# Fitting a minibinder to phosphoenolpyruvate--glycerone phosphotransferase

Alanine, valine and glycine offer little to grip, so a surface rich in them poses a chemical problem: how to cover small nonpolar groups while accommodating exposed backbone and scattered charges. Such was this site on phosphoenolpyruvate--glycerone phosphotransferase from the Terrabacteria group. All structures and binding effects described here were computed, not measured.

Target sequence: MTQQQDSRRVGIVLVSHSRQVADGVAAMAAGLAGVADAPVAGAGGLPDGSLGTSEERITEAARRVDSGAGVALLADLGSAVLTVKTLLAEGDVLPEPTRLVDAPLVEGAVAAVVTSVGGGDLDAVAAAAEEAYTYRKV

Starting binder: MTDREKALANVLRLARQLAAEYERAPSEAAFQAFLFAYRILERVVRIARRELTEGQPEEQRFVARIARELEELRELVERFQAEEDARNQ

This is the structural model for those sequences.
């Protein structure tokens, strides 16, 4: 028996053109979950820190948060979604399973991380994140 | 505390804070914020109850306590919903 089967959790990767946005949202979601090692990572910006998206950073973050229970990817806008779709189409690059989840980045990240820490599987994490679109602010 | 227990405690605290904010300044937006936290809490409690049916008596007792708190929050959801319905008439 290994400790990993008892501690496996869905990983969450937050994709953004901005490193600061991705890392800030990850930190907020982990803080609300109250867990020091929450399974969430930001994958924002290019490797040199400038604005953009990076397949390498997304792949590294997904591998880092994966523990065998799957990975949920959330994205902010536009070409971040395209970068993720390109990675998913390549096959054998991202952990299996990895799923792009259609959710608002901030509220979706909070719901996803808390649900993952709470023991939810990939379907539950994705559903919790997607539900965040239903809560209007105005 | 387990990580699940920490998350349950934190989300419960957030939900109560948002409920108090609604009572100070009722609005649809404040209600929706409270409902968001309530639904996350409800989901995690449901997951925990399914997964803790065996061999984890301390966590089962903690989750049962959170579930009682969740029932109190459900009553607030119903009351706040009625207040919002009345305001929108």
């Amino acid at each position: 028996m290994t400790q990993q089967q008892d501690s496996r959790r869905v990983g969450i990767v937050l994709v953004s053109h901005s490193r600061q946005v991705a890392d800030g949202v990850a930190a907020m979601a982990a803080g609300l979950a109250g867990v020091a090692d929450a399974p969430v990572a930001g994958a924002g910006g290019l490797p040199d820190g400038s604005l953009g998206t990076s397949e390498e950073r997304i792949t590294e973050a997904a591998r880092r948060v994966d523990s065998g229970a799957g990975v949920a990817l959330l994205a902010d806008l536009g070409s971040a979604v395209l970068t993720v779709k390109t990675l998913l189409a390549e096959g054998d690059v991202l952990p299996e399973p990895t799923r792009l989840v259609d959710a608002p980045l901030v509220e979706g990240a909070v719901a996803a991380v808390v649900t993952s820490v709470g023991g939810g599987d990939l379907d539950a994490v994705a559903a919790a994140a997607e539900e965040a679109y239903t809560y209007r602010k105005v | 505390m387990t990580d699940r227990e920490k998350a349950l405690a934190n989300v419960l605290r957030l939900a109560r804070q948002l409920a108090a904010e609604y009572e100070r300044a009722p609005s649809e937006a404040a209600f929706q914020a409270f409902l968001f936290a309530y639904r996350i809490l409800e989901r995690v409690v449901r997951i925990a109850r399914r997964e803790l049916t065996e061999g984890q008596p301390e966590e089962q007792r903690f989750v049962a306590r959170i579930a009682r708190e969740l029932e109190e929050l459900r009553e607030l959801v119903e009351r706040f919903q009625a207040e919002e319905d009345a305001r929108n008439q």

The 89-residue binder met the target through its first two helices. Each variant carried a single mutation and was compared with the template, the best design up to that point.

## 1. R to M at position 4

In helix 1, binder R4 rested on target G118 and hydrogen-bonded to its backbone. With methionine there, the variant was expected to be a weaker binder. M4 still covered G118, but its side chain had no hydrogen-bond donor, which probably explained the setback.

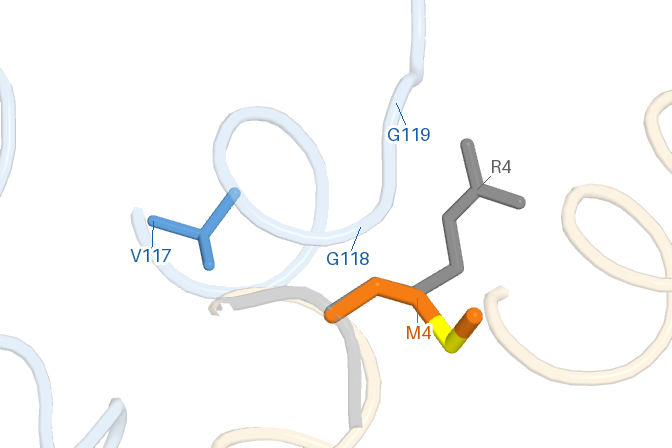
R to M at position 4 near target G118, with the old side chain gray, the new one orange and target residues blue. Each close-up shows one of several predicted models, with close polar atoms joined by dashes; some don't hold up in repeat predictions, and the text doesn't count them.

## 2. R to W at position 43

Binder R43, in helix 2, lay against target T115 and A128 and formed a salt bridge with E131. Tryptophan gave what was expected to be a much weaker binder. No reliable pose emerged, perhaps because a rigid, neutral ring could not replace a flexible, charged arm.

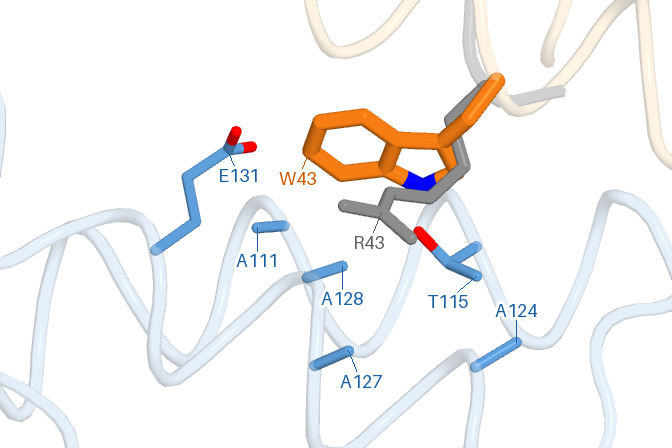
R to W at position 43, overlaid on the template's pose near target T115, A128 and E131.

## 3. E to K at position 28

Binder E28, in helix 2, had no lasting contact with the target. The lysine variant was expected to be a stronger binder and became the template. K28 leaned on target V138 and hydrogen-bonded to its backbone, while binder Q32 gained a bond to the backbone of target R136. A positive donor probably suited the exposed oxygens at this end of the target chain.

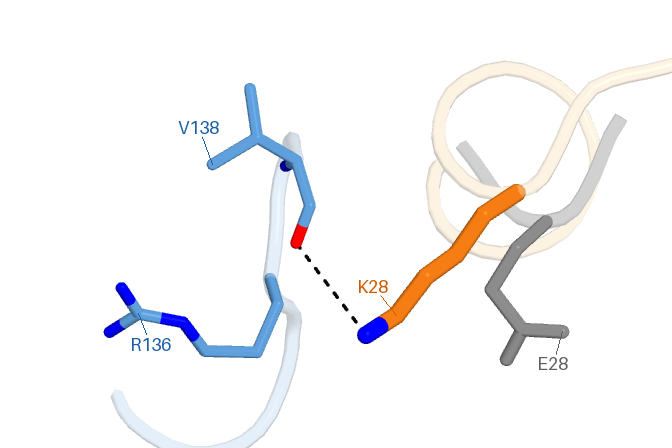
E to K at position 28, with target R136 and V138.

## 4. R to E at position 43

This mutation reversed the charge of the binder residue touching target T115, A128 and E131. A weaker binder was the expected result. E43 only grazed target A124, and a second acid was presumably a poor neighbor for E131.

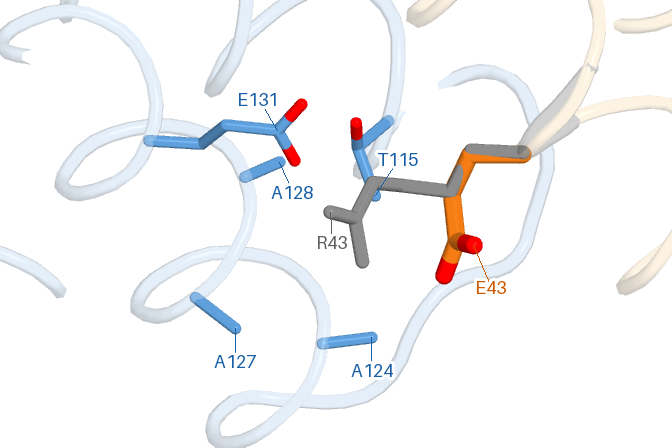
R to E at position 43, with target T115, A124, A128 and E131.

## 5. I to W at position 40

Binder I40, in helix 2, covered target A111 and V114. The tryptophan variant was expected to bind much more weakly. W40 sat on target V110 and A111, binder F36 traded target V110 for A132, and binder Q32 lost its hold on target R136. The large ring seemed to disturb the surrounding fit.

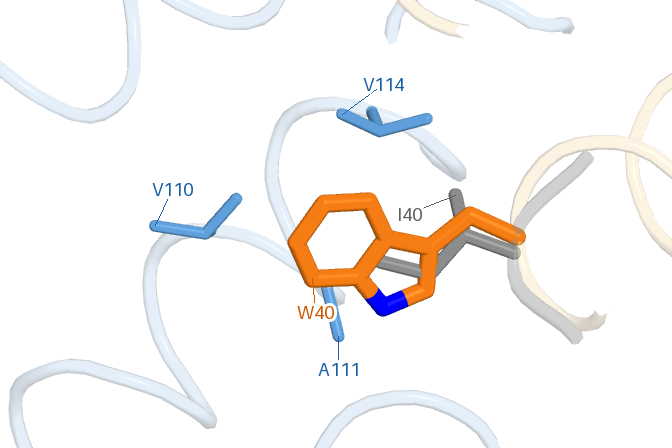
I to W at position 40, with target V110, A111 and V114.

## 6. R to E at position 4

Glutamate replaced the binder arginine that bonded to the backbone of target G118. This variant was expected to be a far weaker binder. Like methionine, E4 touched G118 without the hydrogen bond, and binder R43 left target T115 in both variants. Negative charge near backbone oxygens may have added to the cost.

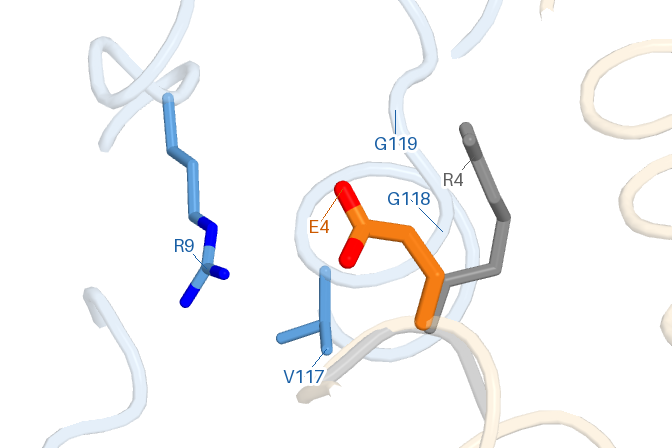
R to E at position 4, with target V117, G118 and G119.

## 7. A to V at position 7

Binder A7, in helix 1, touched target V117. Expected binding was about the same with valine, so alanine stayed. V7 also reached target A33 and V114, but binder R4 no longer rested on target G118, so gains and losses may have canceled.

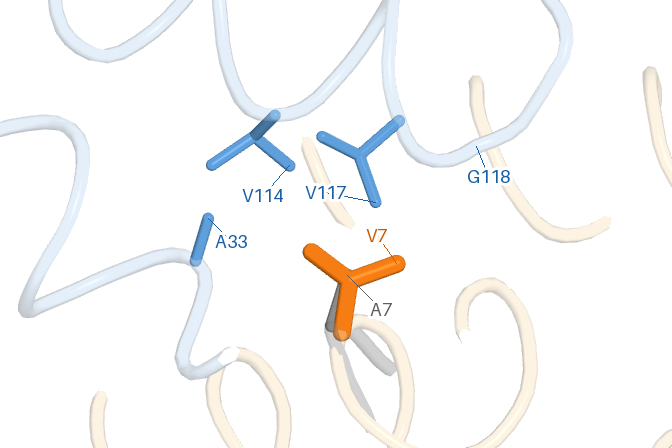
A to V at position 7, with target A33, V114 and V117.

## 8. L to R at position 14

Binder L14, in helix 1, only brushed target L32. Arginine yielded what was expected to be a stronger binder, and it joined K28 in the template. R14 was just as marginal a contact, and binder R39 lost its packing against target Y135, so the contacts did not explain the gain.

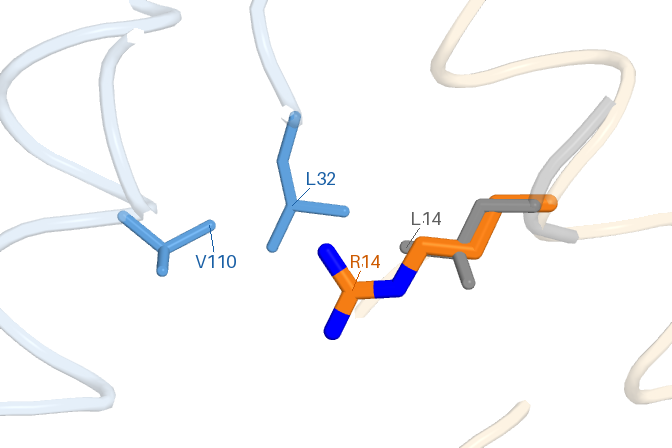
L to R at position 14, with target L32 and V110.

## 9. E to H at position 51

In helix 2, binder E51 skimmed the target loop at G119. The histidine variant was expected to be a weaker binder. H51 hardly touched G119 either, and mixed contact changes elsewhere offered no clear cause.

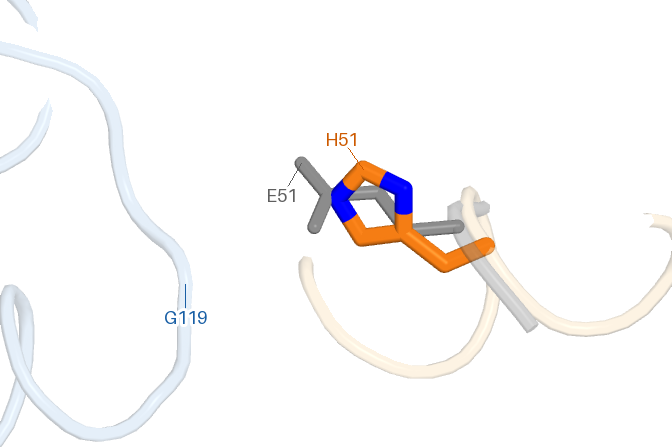
E to H at position 51, with target G119.

## 10. N to Y at position 10

Binder N10, in helix 1, lightly touched target G31 through G34. With tyrosine, a much weaker binder was expected. Y10 settled against target L32, but its ring may have been too bulky for this close approach to the target backbone.

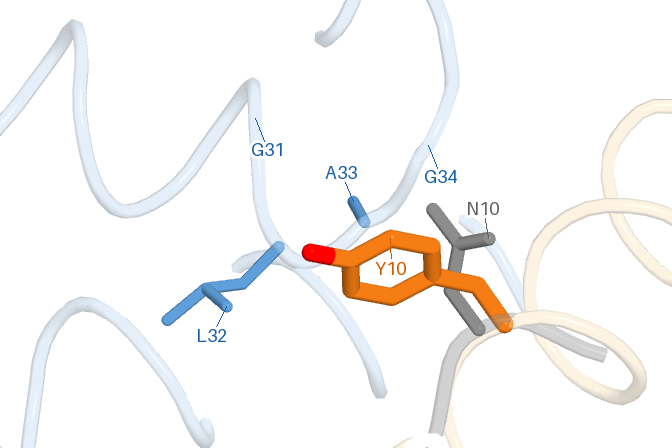
N to Y at position 10, with target G31, L32, A33 and G34.

## 11. A to G at position 7

In this template, binder A7 shared a backbone-to-backbone hydrogen bond with target A33. Removing its methyl group was expected to make a far weaker binder. The variant found no dependable pose, possibly because flexible glycine loosened helix 1.

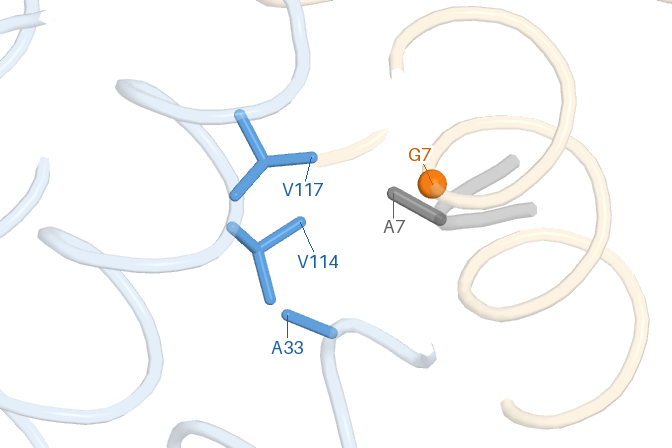
A to G at position 7, with target A33, V114 and V117.

## 12. K to D at position 28

Binder K28 lay on target V138 and bonded to its backbone. Aspartate was expected to weaken binding. D28 scarcely reached V138, and the bond from binder Q32 to target R136 disappeared. Like the original glutamate, this acid had no donor to offer, which likely mattered.

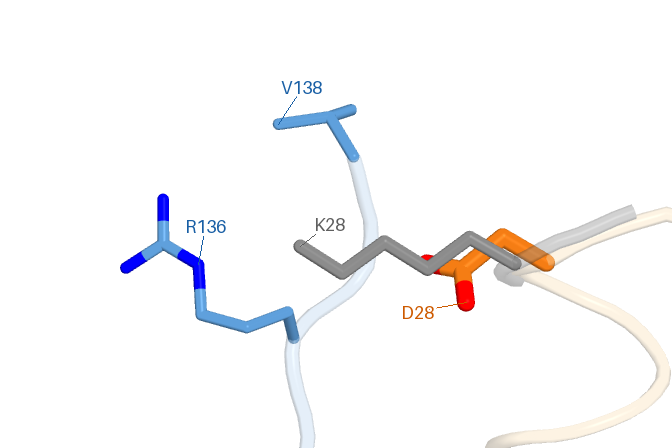
K to D at position 28, with target R136 and V138.

## 13. E to Q at position 51

This mutation turned the binder acid at the edge of target G119 into an amide. The variant was expected to be a stronger binder and became the template, retaining K28 and R14. Q51 packed against G119 and hydrogen-bonded to its backbone. Its flexible amide probably supplied a donor that glutamate lacked and histidine could not position.

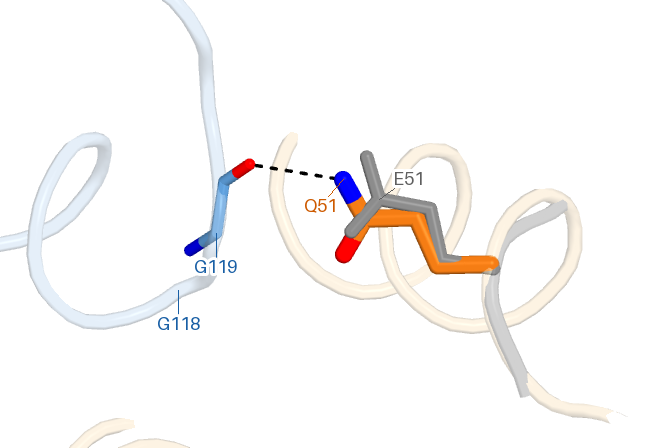
E to Q at position 51, with target G118 and G119.

## 14. V to P at position 44

Binder V44, in helix 2, sat against target V114 and G118. Proline made for a weaker binder in the prediction. P44 kept V114 but exchanged G118 for T115, and binder L35 lost target Y135. Proline cannot donate a backbone hydrogen bond and may have distorted the helix.

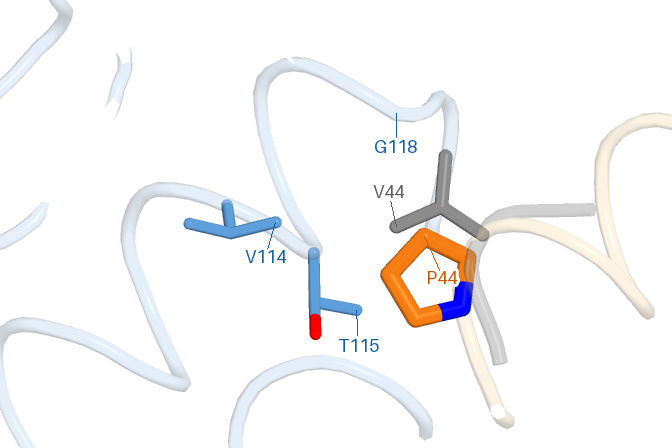
V to P at position 44, with target V114, T115 and G118.

## 15. V to Y at position 44

Tyrosine took the place of the same binder valine over target V114 and G118. A far weaker binder was expected. No convincing pose was found, suggesting too little room for a ring between the helices.

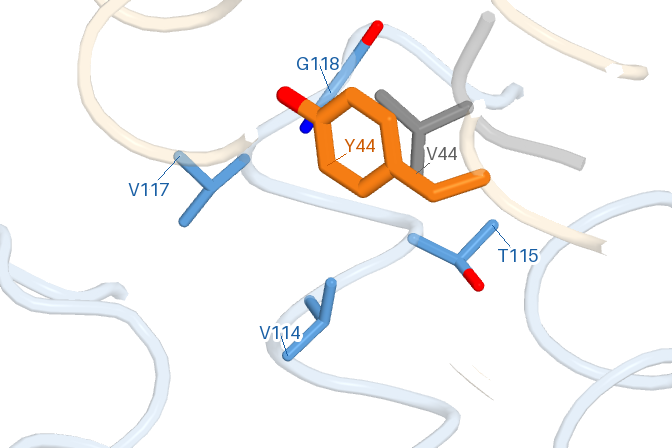
V to Y at position 44, with target V114 and G118.

## 16. D to Y at position 3

Binder D3, in helix 1, formed a salt bridge with target R9 and touched V35, although it lay near the like-charged D37. The tyrosine variant was expected to be a weaker binder. Y3 contacted target D6, V35 and D37, hydrogen-bonding to both acids, but these gains apparently did not repay the lost salt bridge.

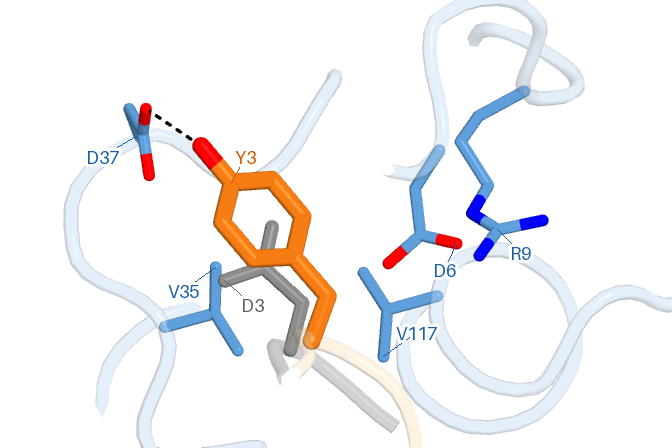
D to Y at position 3, with target D6, R9, V35 and D37.

## 17. I to E at position 40

Here an acid replaced the binder isoleucine covering target A111 and V114. The variant was expected to bind far more weakly. It had no reliable pose, plausibly because burying a charge against nonpolar groups is costly.

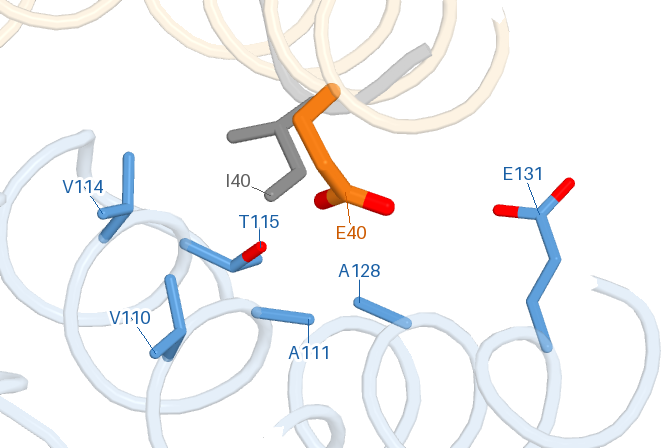
I to E at position 40, overlaid on the template's pose near target A111 and V114.

## 18. I to W at position 40

Tryptophan again replaced binder I40 over target A111 and V114, now in the template carrying R14 and Q51. It was expected to be a much weaker binder here too. This time no pose could be trusted, reinforcing the inference that the ring was too large.

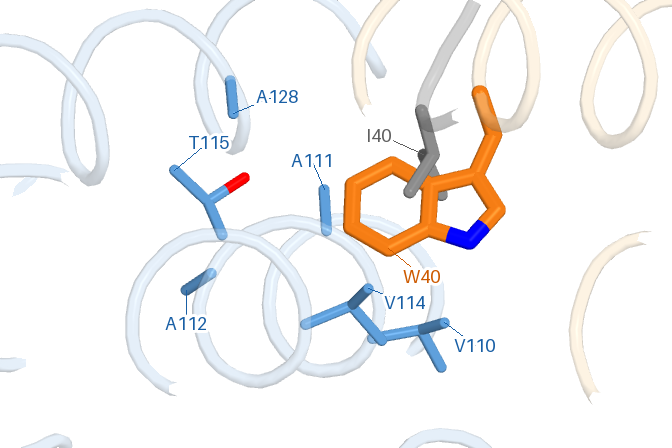
I to W at position 40, with target V110, A111 and V114.

## What the target wants from a binder

The best design was variant 13, combining E to K at position 28, L to R at position 14 and E to Q at position 51. It was expected to be a much stronger binder than the starting design, and its interface was predicted with confidence.

Final binder: MTDREKALANVLRRARQLAAEYERAPSKAAFQAFLFAYRILERVVRIARRQLTEGQPEEQRFVARIARELEELRELVERFQAEEDARNQ

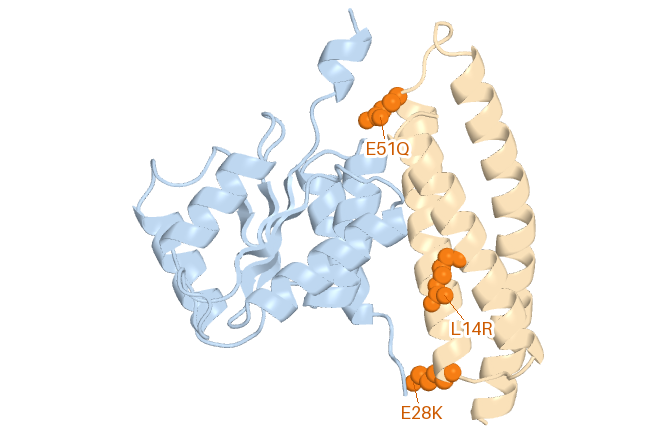
The final complex, with the target pale blue, the binder pale orange and the mutated side chains as orange spheres.

At the center, the predictions favored compact nonpolar side chains, with binder I40 and V44 covering target A111, V114 and G118. Binder V11, L35, F36 and I47 extended that packing, though they were never varied. Position 7 accepted alanine or valine.

Around this core, the predictions favored hydrogen-bond donors reaching exposed backbone: binder R4 to target G118, K28 to V138, Q51 to G119 and the unvaried Q32 to R136. They also favored keeping the salt bridges from binder D3 to target R9 and binder R43 to target E131. Arginine was preferred to leucine at binder position 14, for no evident reason.

The binder changes to avoid, by these predictions, were bulky rings at positions 3, 10, 40, 43 and 44, histidine at 51, acids at 4, 28, 40 and 43, and the helix-disrupting glycine at 7 or proline at 44.